The surface that this nanobody came to cover on its target, an XRE family transcriptional regulator from Actinomycetes, was made of helices and adjoining loops, with alanines and leucines lying among charged side chains. All structures and binding effects described here were computed rather than measured, and they may be mistaken.

The target sequence was: MVTEQNSPHERWVPGAGRDNEEVRAGREEARLAFELGTAVRKRRLALGLTQEELARRAGLTQPALSRLESGGPTPTIGVLDRLAHALGAKLKVEFTDAA

The starting nanobody was: QVQLVESGGGLVQAGDSLRLSCAASGRTSSIGIMGWFRQAPGKERERVASIRIRDDSTDYADSVKGRFTISRDNAKRTLYLQMNTLKPEDTAVYYCAAFSVDISEYWGQGTQVTVSS

This is the structural model for those sequences.
């Protein structure tokens, strides 16, 4: 059932569509950052490594690794590759249709 | 699926040596790191040594550096831990672990090492 009735009760608001797209993009970026940080932390702990030890192997400072593990800014692909190597994992990046 | 089976544990005197073995079977081609971990009664499990399969680079806990050596024989799909100059504080159950590139981890059942003074 469509209530859009464009209906005399609804008004188009400038910017609304753009704001929704920006919110969606921001949620996805945050989700990816948390997933990455969680995976790195989980693997590091399973290997018995401290943040300092892993950071050294990946060419990061310990504070930068701590921020990454907590869902902070995503590092460069080069940093991610060094992290994957140090964790015995592989980095896989794919572009897929989002919709 | 990867199965790991440890062997070589036992009771020895301080100063003795032991060599642990870990036979790996199943889909081992995806393993990125293998290692030895130990857990003494009442303590949390700790890393002893690990080896990265890609380049054989090794890492050791400070408490075992210079005394223990991790190695592997790829043809036999076997991981080793040579433990020299054993001390009573090395007493623990020793576990073999394998960590796949796809984030899965596999553990053996453990082998007891007891070092008497």
């Amino acid at each position: 059932m469509v209530t859009e009735q464009n209906s005399p009760h609804e008004r188009w608001v400038p910017g609304a569509g753009r704001d929704n797209e920006e919110v969606r993009a921001g949620r996805e970026e945050a989700r990816l950052a948390f997933e990455l940080g969680t995976a790195v932390r989980k693997r590091r702990l399973a290997l018995g490594l401290t943040q300092e030890e892993l950071a050294r192997r990946a060419g990061l400072t310990q504070p930068a690794l701590s921020r990454l593990e907590s869902g902070g800014p995503t590092p460069t692909i080069g940093v991610l590759d060094r992290l994957a190597h140090a964790l015995g994992a592989k980095l896989k990046v794919e572009f897929t249709d989002a919709a | 699926q990867v199965q790991l089976v440890e062997s070589g544990g036992g009771l020895v005197q301080a100063g003795d040596s032991l060599r642990l073995s870990c036979a790996a079977s199943g889909r081992t081609s995806s393993i990125g790191i293998m290692g030895w971990f130990r857990q003494a009664p009442g303590k949390e499990r700790e890393r002893v040594a690990s080896i990265r399969i890609r380049d054989d680079s090794t890492d050791y806990a400070d408490s075992v550096k210079g005394r223990f050596t991790i190695s592997r024989d790829n043809a036999k799909r076997t991981l080793y831990l040579q433990m020299n100059t054993l001390k009573p504080e090395d007493t623990a159950v020793y576990y073999c672990a394998a960590f796949s590139v796809d984030i899965s981890e596999y553990w053996g059942q453990g082998t007891q090492v007891t070092v008497s003074s």

Residues were numbered sequentially along each chain, not by an antibody scheme. Each step edited the parent sequence, meaning the best design so far, and was judged against it. At the outset, the nanobody could not be placed reliably on the target.

The first step, Val101→Tyr in the binder's CDR3, left predicted binding about the same. Neither version had a dependable pose, so there were no contacts to compare, and the edit was not kept.

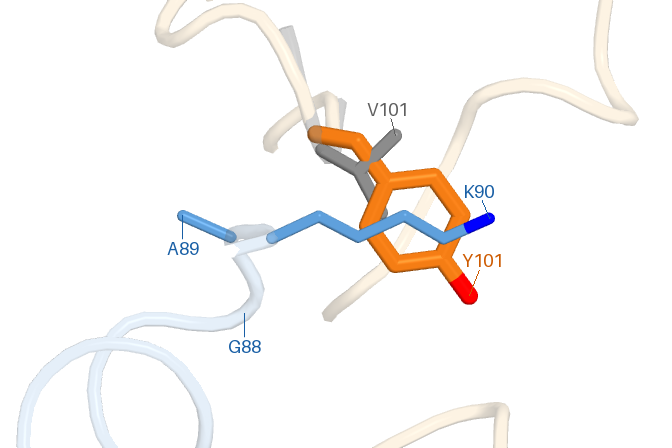
Val101→Tyr is shown with target Gly88, Ala89 and Lys90, with the old side chain in gray, the new one in orange and target residues in blue. Throughout, dashed lines are the polar contacts of just the one model drawn; the text follows the consensus of the predictions, so the two can differ.

Gly32→Ala in CDR1 gave a predicted loss. Alanine adds a methyl group and restricts the backbone, which may have disturbed the loop, but with the pose still uncertain no contact could support that idea. Glycine stayed.

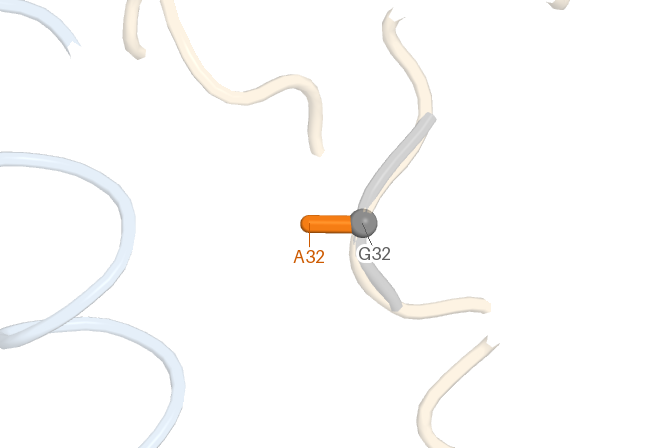
Gly32→Ala is shown with the old binder laid onto the new pose and no target residue near enough to draw.

Combining Gly32→Phe in CDR1 with Phe99→Gly in CDR3 also produced a predicted loss. One loop gained an aromatic ring while the other gave one up, and the binder still found no clear position. The cost could not be assigned to either edit, and both were dropped.

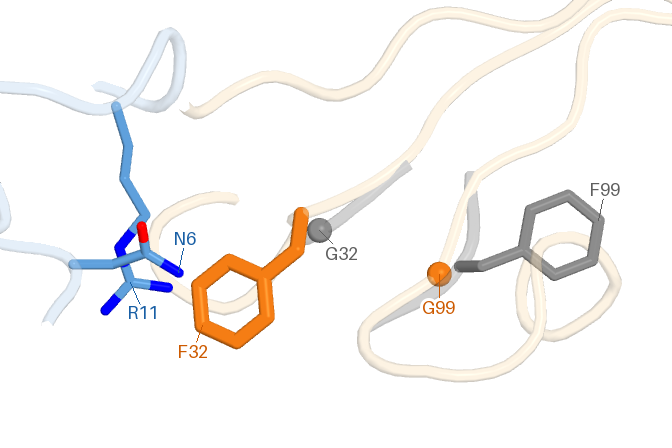
Gly32→Phe and Phe99→Gly are shown with target Asn6 and Arg11, the old binder laid onto the new pose.

Ser100→Leu in CDR3 brought a predicted gain. A credible pose now emerged, in which the backbone of Leu100 hydrogen-bonded to target Arg43. Serine has the same backbone atoms, so that bond alone did not explain the advantage of leucine. The larger, nonpolar side chain may have favored a loop shape that presented the backbone to the arginine. This design became the parent sequence.

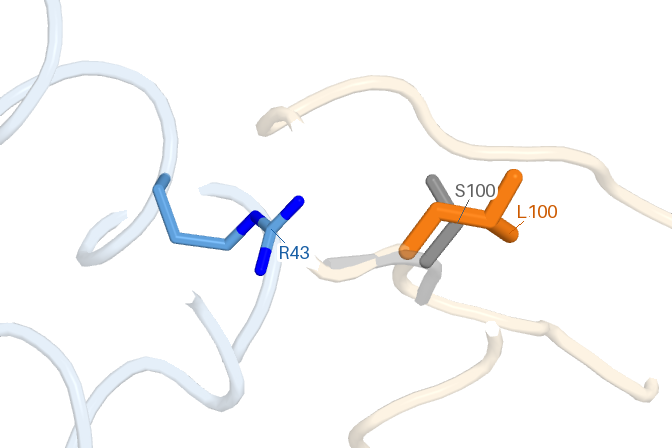
Ser100→Leu is shown with target Arg43.

The next step paired Val101→Tyr with Glu105→Asp, both in CDR3, and the result was a predicted gain. Like the valine before it, Tyr101 rested against target Ala89 and Lys90 and shared a backbone-to-backbone hydrogen bond with Lys90. Asp105 kept the negative charge on a shorter side chain and, like glutamate, only grazed target Ala46. These unchanged contacts offered no explanation. The tyrosine edit had made no difference earlier, but that was in a binder without a settled pose, so neither edit could take the credit here. Both were carried forward.

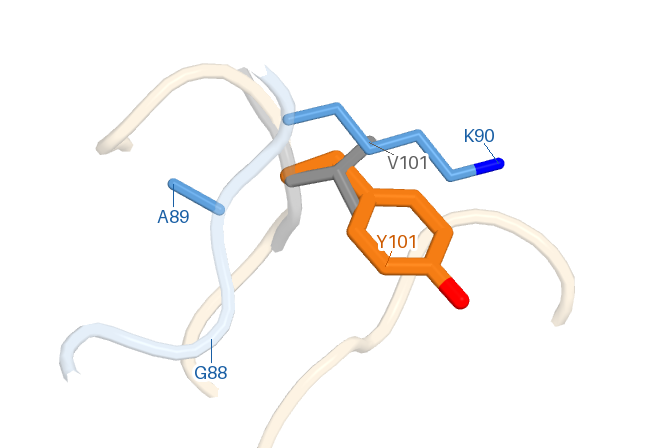
Val101→Tyr is shown with target Gly88, Ala89 and Lys90.

A large predicted loss followed when Phe99→Tyr and Ile103→Val were made together in CDR3. In the parent sequence, Phe99 lay against Arg43, Ala46 and Leu47 on a target helix. Ile103 touched target Arg43 and Ala89, and its backbone hydrogen-bonded to Arg43. The variant had no reliable pose. A hydroxyl added in largely nonpolar surroundings could have been responsible, as could the shorter side chain at 103. Neither edit was kept.

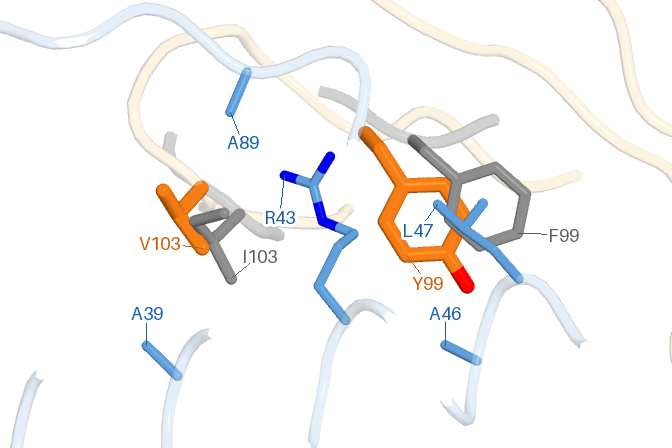
Phe99→Tyr and Ile103→Val are shown with target Ala39, Arg43, Ala46, Leu47 and Ala89.

Phe99→Gly on its own caused a large predicted loss. Glycine left no side chain to cover target Arg43, Ala46 and Leu47, and the binder could no longer be placed with confidence. This suggested that the ring was an anchor, well suited to alanine, leucine and the hydrocarbon stretch of an arginine. The parent sequence retained Phe99.

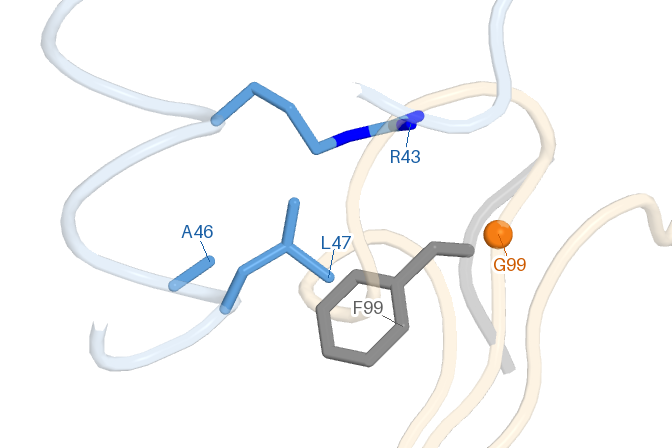
Phe99→Gly is shown with target Arg43, Ala46 and Leu47, the variant laid onto the earlier design's pose.

In CDR2, Arg52→Tyr yielded a predicted gain. The arginine had hydrogen-bonded to the backbone of target His85. Tyrosine instead formed hydrogen bonds with target Arg57 and the backbone of target Ala86, and it also packed against Ala86. The edit thus removed a positive charge from the neighborhood of a target arginine and supplied a ring whose hydroxyl can both donate and accept hydrogen bonds. Either change might have helped. Tyr52 joined the parent sequence.

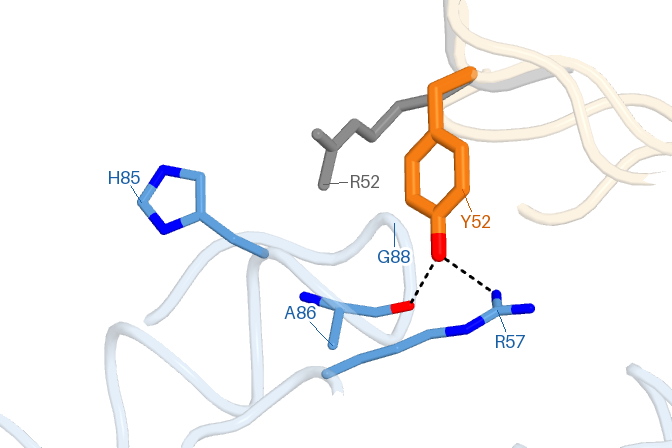
Arg52→Tyr is shown with target Arg57, His85, Ala86 and Gly88.

With Phe99→Met, the outcome was a predicted loss. Methionine still reached target Arg43, Ala46 and Leu47, but contacts shifted elsewhere. Binder Asp105 gained a salt bridge to target Arg43, while the backbone of binder Ile103 lost its hydrogen bond to that residue. The salt bridge between binder Arg47, in the framework, and target Glu53 also disappeared. A flexible nonpolar chain apparently could occupy the site without holding the interface as the flat ring had, and the edit was discarded.

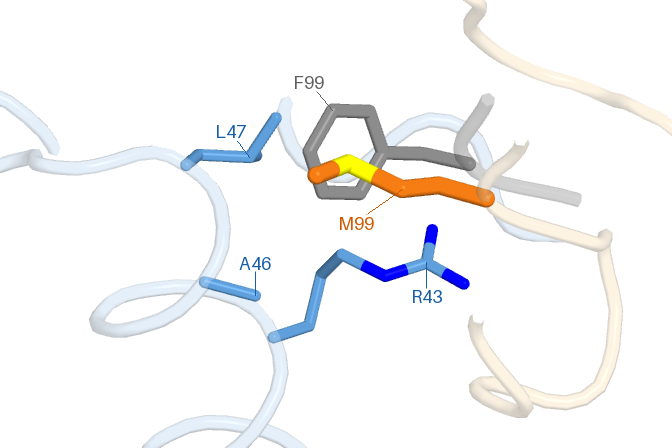
Phe99→Met is shown with target Arg43, Ala46 and Leu47.

Phe99→Leu together with Asp105→Met led to a large predicted loss. No trustworthy pose remained. Phe99 had been packed against the target helix whereas Asp105 had only brushed target Ala46, which made position 99 the likelier cause, although this step could not separate the two. The parent sequence stood.

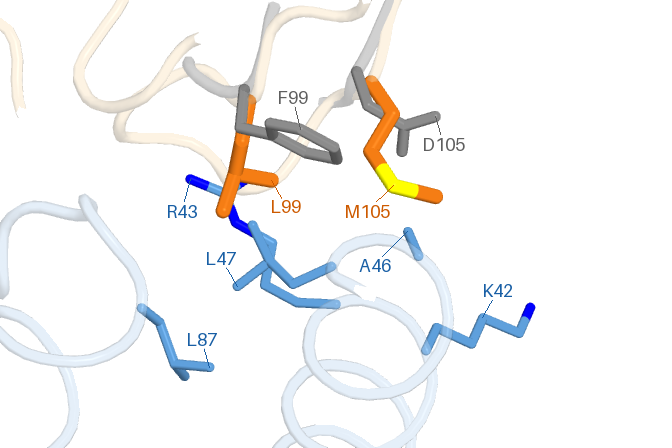
Phe99→Leu and Asp105→Met are shown with target Lys42, Arg43, Ala46, Leu47 and Leu87, the variant laid onto the earlier design's pose.

Ile33→Phe in CDR1 resulted in a large predicted loss. Isoleucine had nestled against target Leu47, Leu87 and Gly88, whereas phenylalanine lay against target Arg43, Ala46 and Leu47, the patch that Phe99 covered in the parent sequence. Other binder residues changed partners too. Framework Phe37 moved from target Leu47 to Ala46, binder Arg47 traded its salt bridge with target Glu53 for contact with Gly48, and Tyr52 gave up its hydrogen bond to target Arg57 and met Leu47. The ring was probably too bulky for the space that isoleucine had filled, and so displaced the binder. The new contacts evidently did not make up for the old ones, and Ile33 stayed.

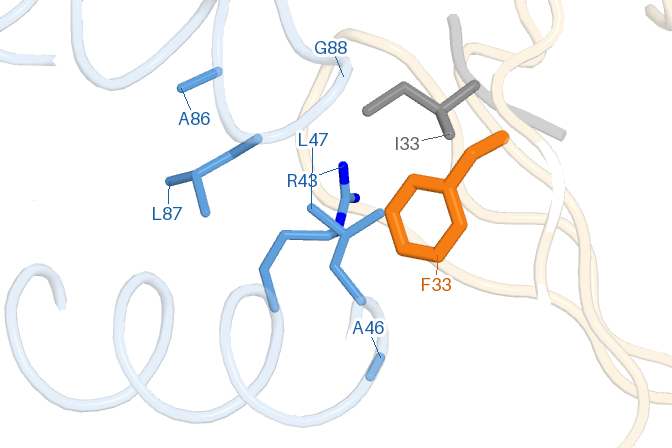
Ile33→Phe is shown with target Arg43, Ala46, Leu47, Ala86, Leu87 and Gly88.

Predicted binding held roughly steady with Ile103→Leu and Asp105→Thr in CDR3. Leu103 preserved the backbone hydrogen bond and the packing with target Arg43, though it no longer reached Ala89. Thr105 made only glancing contact with target Arg43 and Ala46, and binder Tyr52 picked up packing against target Arg57. Unless the effects offset each other, neither the exact shape at 103 nor the charge at 105 was essential. The edits were not adopted.

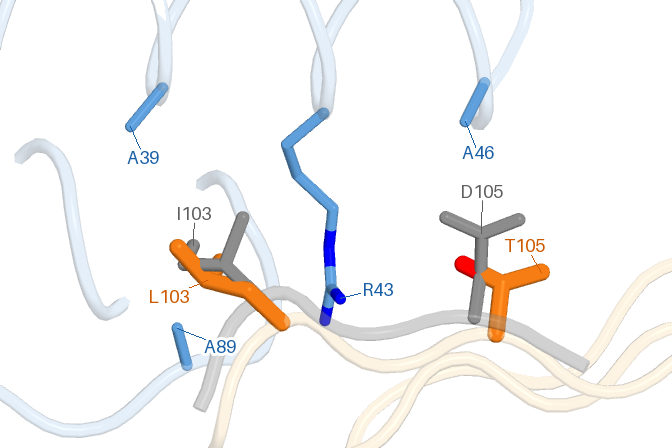
Ile103→Leu and Asp105→Thr are shown with target Ala39, Arg43, Ala46 and Ala89.

Tyr101→Glu likewise made no appreciable difference to the prediction. Glutamate lay against target Ala89 and Lys90 and kept the backbone-to-backbone bond with Lys90, as tyrosine and valine had. Elsewhere, target Arg57 gained packing from binder Tyr52 and a hydrogen bond from binder Ser57. Since such different side chains made the same contacts, position 101 seemed to act mainly through its backbone. The parent sequence kept tyrosine.

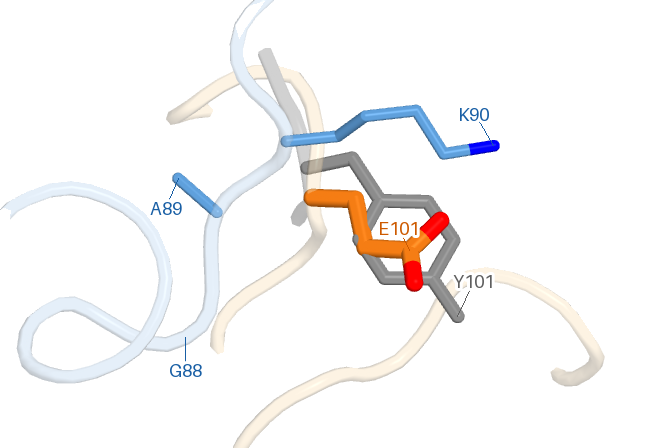
Tyr101→Glu is shown with target Gly88, Ala89 and Lys90.

Tyr52→Lys in CDR2 gave a large predicted loss. The contacts with target Arg57 and Ala86 vanished, and lysine hydrogen-bonded to the backbone of target His85, as the original arginine had. Both positively charged residues had now fared worse than tyrosine, consistent with repulsion from target Arg57. The edit was rejected.

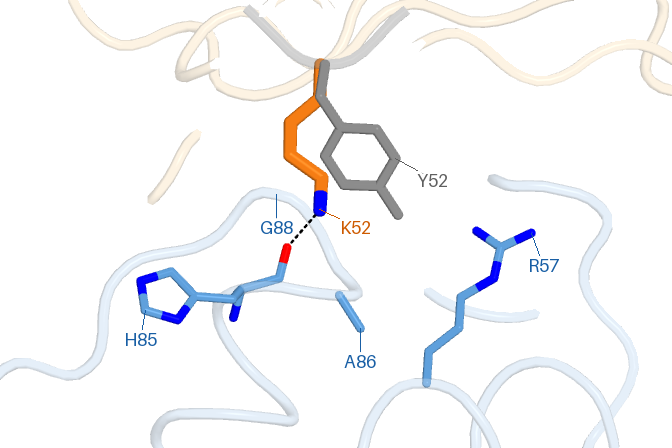
Tyr52→Lys is shown with target Arg57, His85, Ala86 and Gly88.

Made alone, Phe99→Leu produced a large predicted loss. The pose that had set Phe99 against target Arg43, Ala46 and Leu47 gave way to an uncertain one, so this edit was enough to account for the earlier result with Asp105→Met. Being nonpolar was evidently not sufficient here, and the shorter, branched leucine probably lacked the reach and flat face of the ring. Phenylalanine remained.

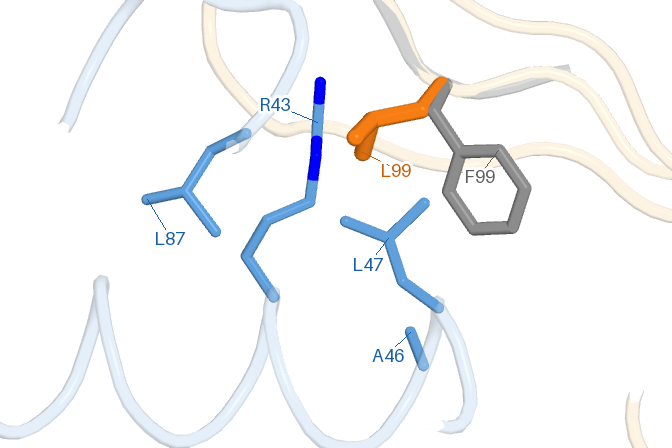
Phe99→Leu is shown with target Arg43, Ala46, Leu47 and Leu87, the variant laid onto the earlier design's pose.

After Tyr52→Asn, predicted binding was essentially unchanged. Asparagine exchanged the contacts with target Arg57 and Ala86 for a hydrogen bond to the backbone of target His85. Binder Asp55 gained a hydrogen bond and packing with His85, while binder Ile103 lost contact with target Ala89. Asparagine made the same bond as arginine and lysine yet matched tyrosine, which suggested that avoiding positive charge mattered more than having a ring, although Asp55 may also have compensated. Tyr52 was retained.

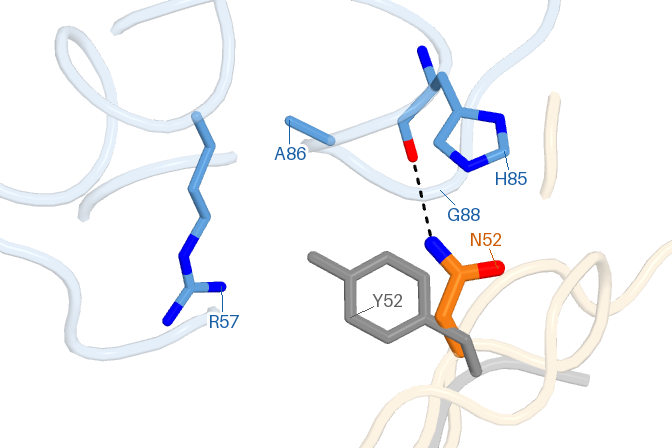
Tyr52→Asn is shown with target Arg57, His85, Ala86 and Gly88.

The best design overall carried Arg52→Tyr, Ser100→Leu, Val101→Tyr and Glu105→Asp. It showed a large predicted gain over the starting nanobody, and its interface was modelled with moderate confidence.

Its sequence was: QVQLVESGGGLVQAGDSLRLSCAASGRTSSIGIMGWFRQAPGKERERVASIYIRDDSTDYADSVKGRFTISRDNAKRTLYLQMNTLKPEDTAVYYCAAFLYDISDYWGQGTQVTVSS

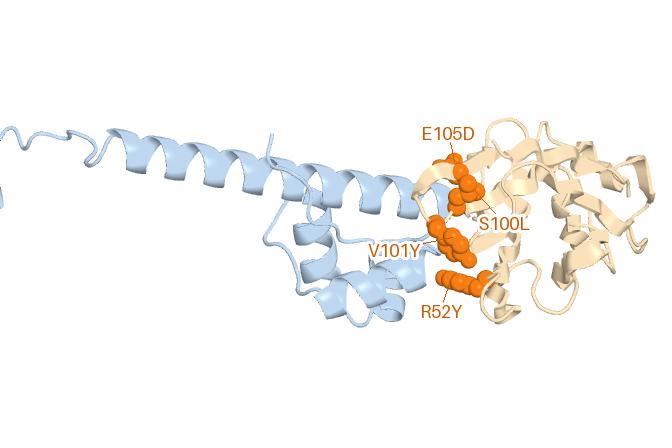
The whole final complex is shown with the target in pale blue, the binder in pale orange and the side chains that differ from the start as orange spheres.

Taken together, the predictions favored a binder that covered the nonpolar patch around target Leu47 with Ile33, Phe37 and Phe99. Phenylalanine was preferred at 99 over every replacement tried, and isoleucine over the bulkier phenylalanine at 33. Beside this core, the CDR3 backbone at Leu100, Ile103 and Ser104 hydrogen-bonded to target Arg43, and the backbone at 101 paired with target Lys90. Leucine was favored over serine at 100, while the side chains at 101 and 105 appeared more forgiving, and 103 accepted leucine in a paired edit.

Around target Arg57, the predictions favored an uncharged, hydrogen-bonding residue at binder position 52, either tyrosine or asparagine. The model also held salt bridges from binder Arg47 to target Glu53 and from binder Asp59 to target Arg57, with binder Arg54 resting on target His85, though no edit tested these. The changes to avoid, by these predictions, were a positive charge at 52, a bulky ring at 33 and giving up the phenylalanine at 99.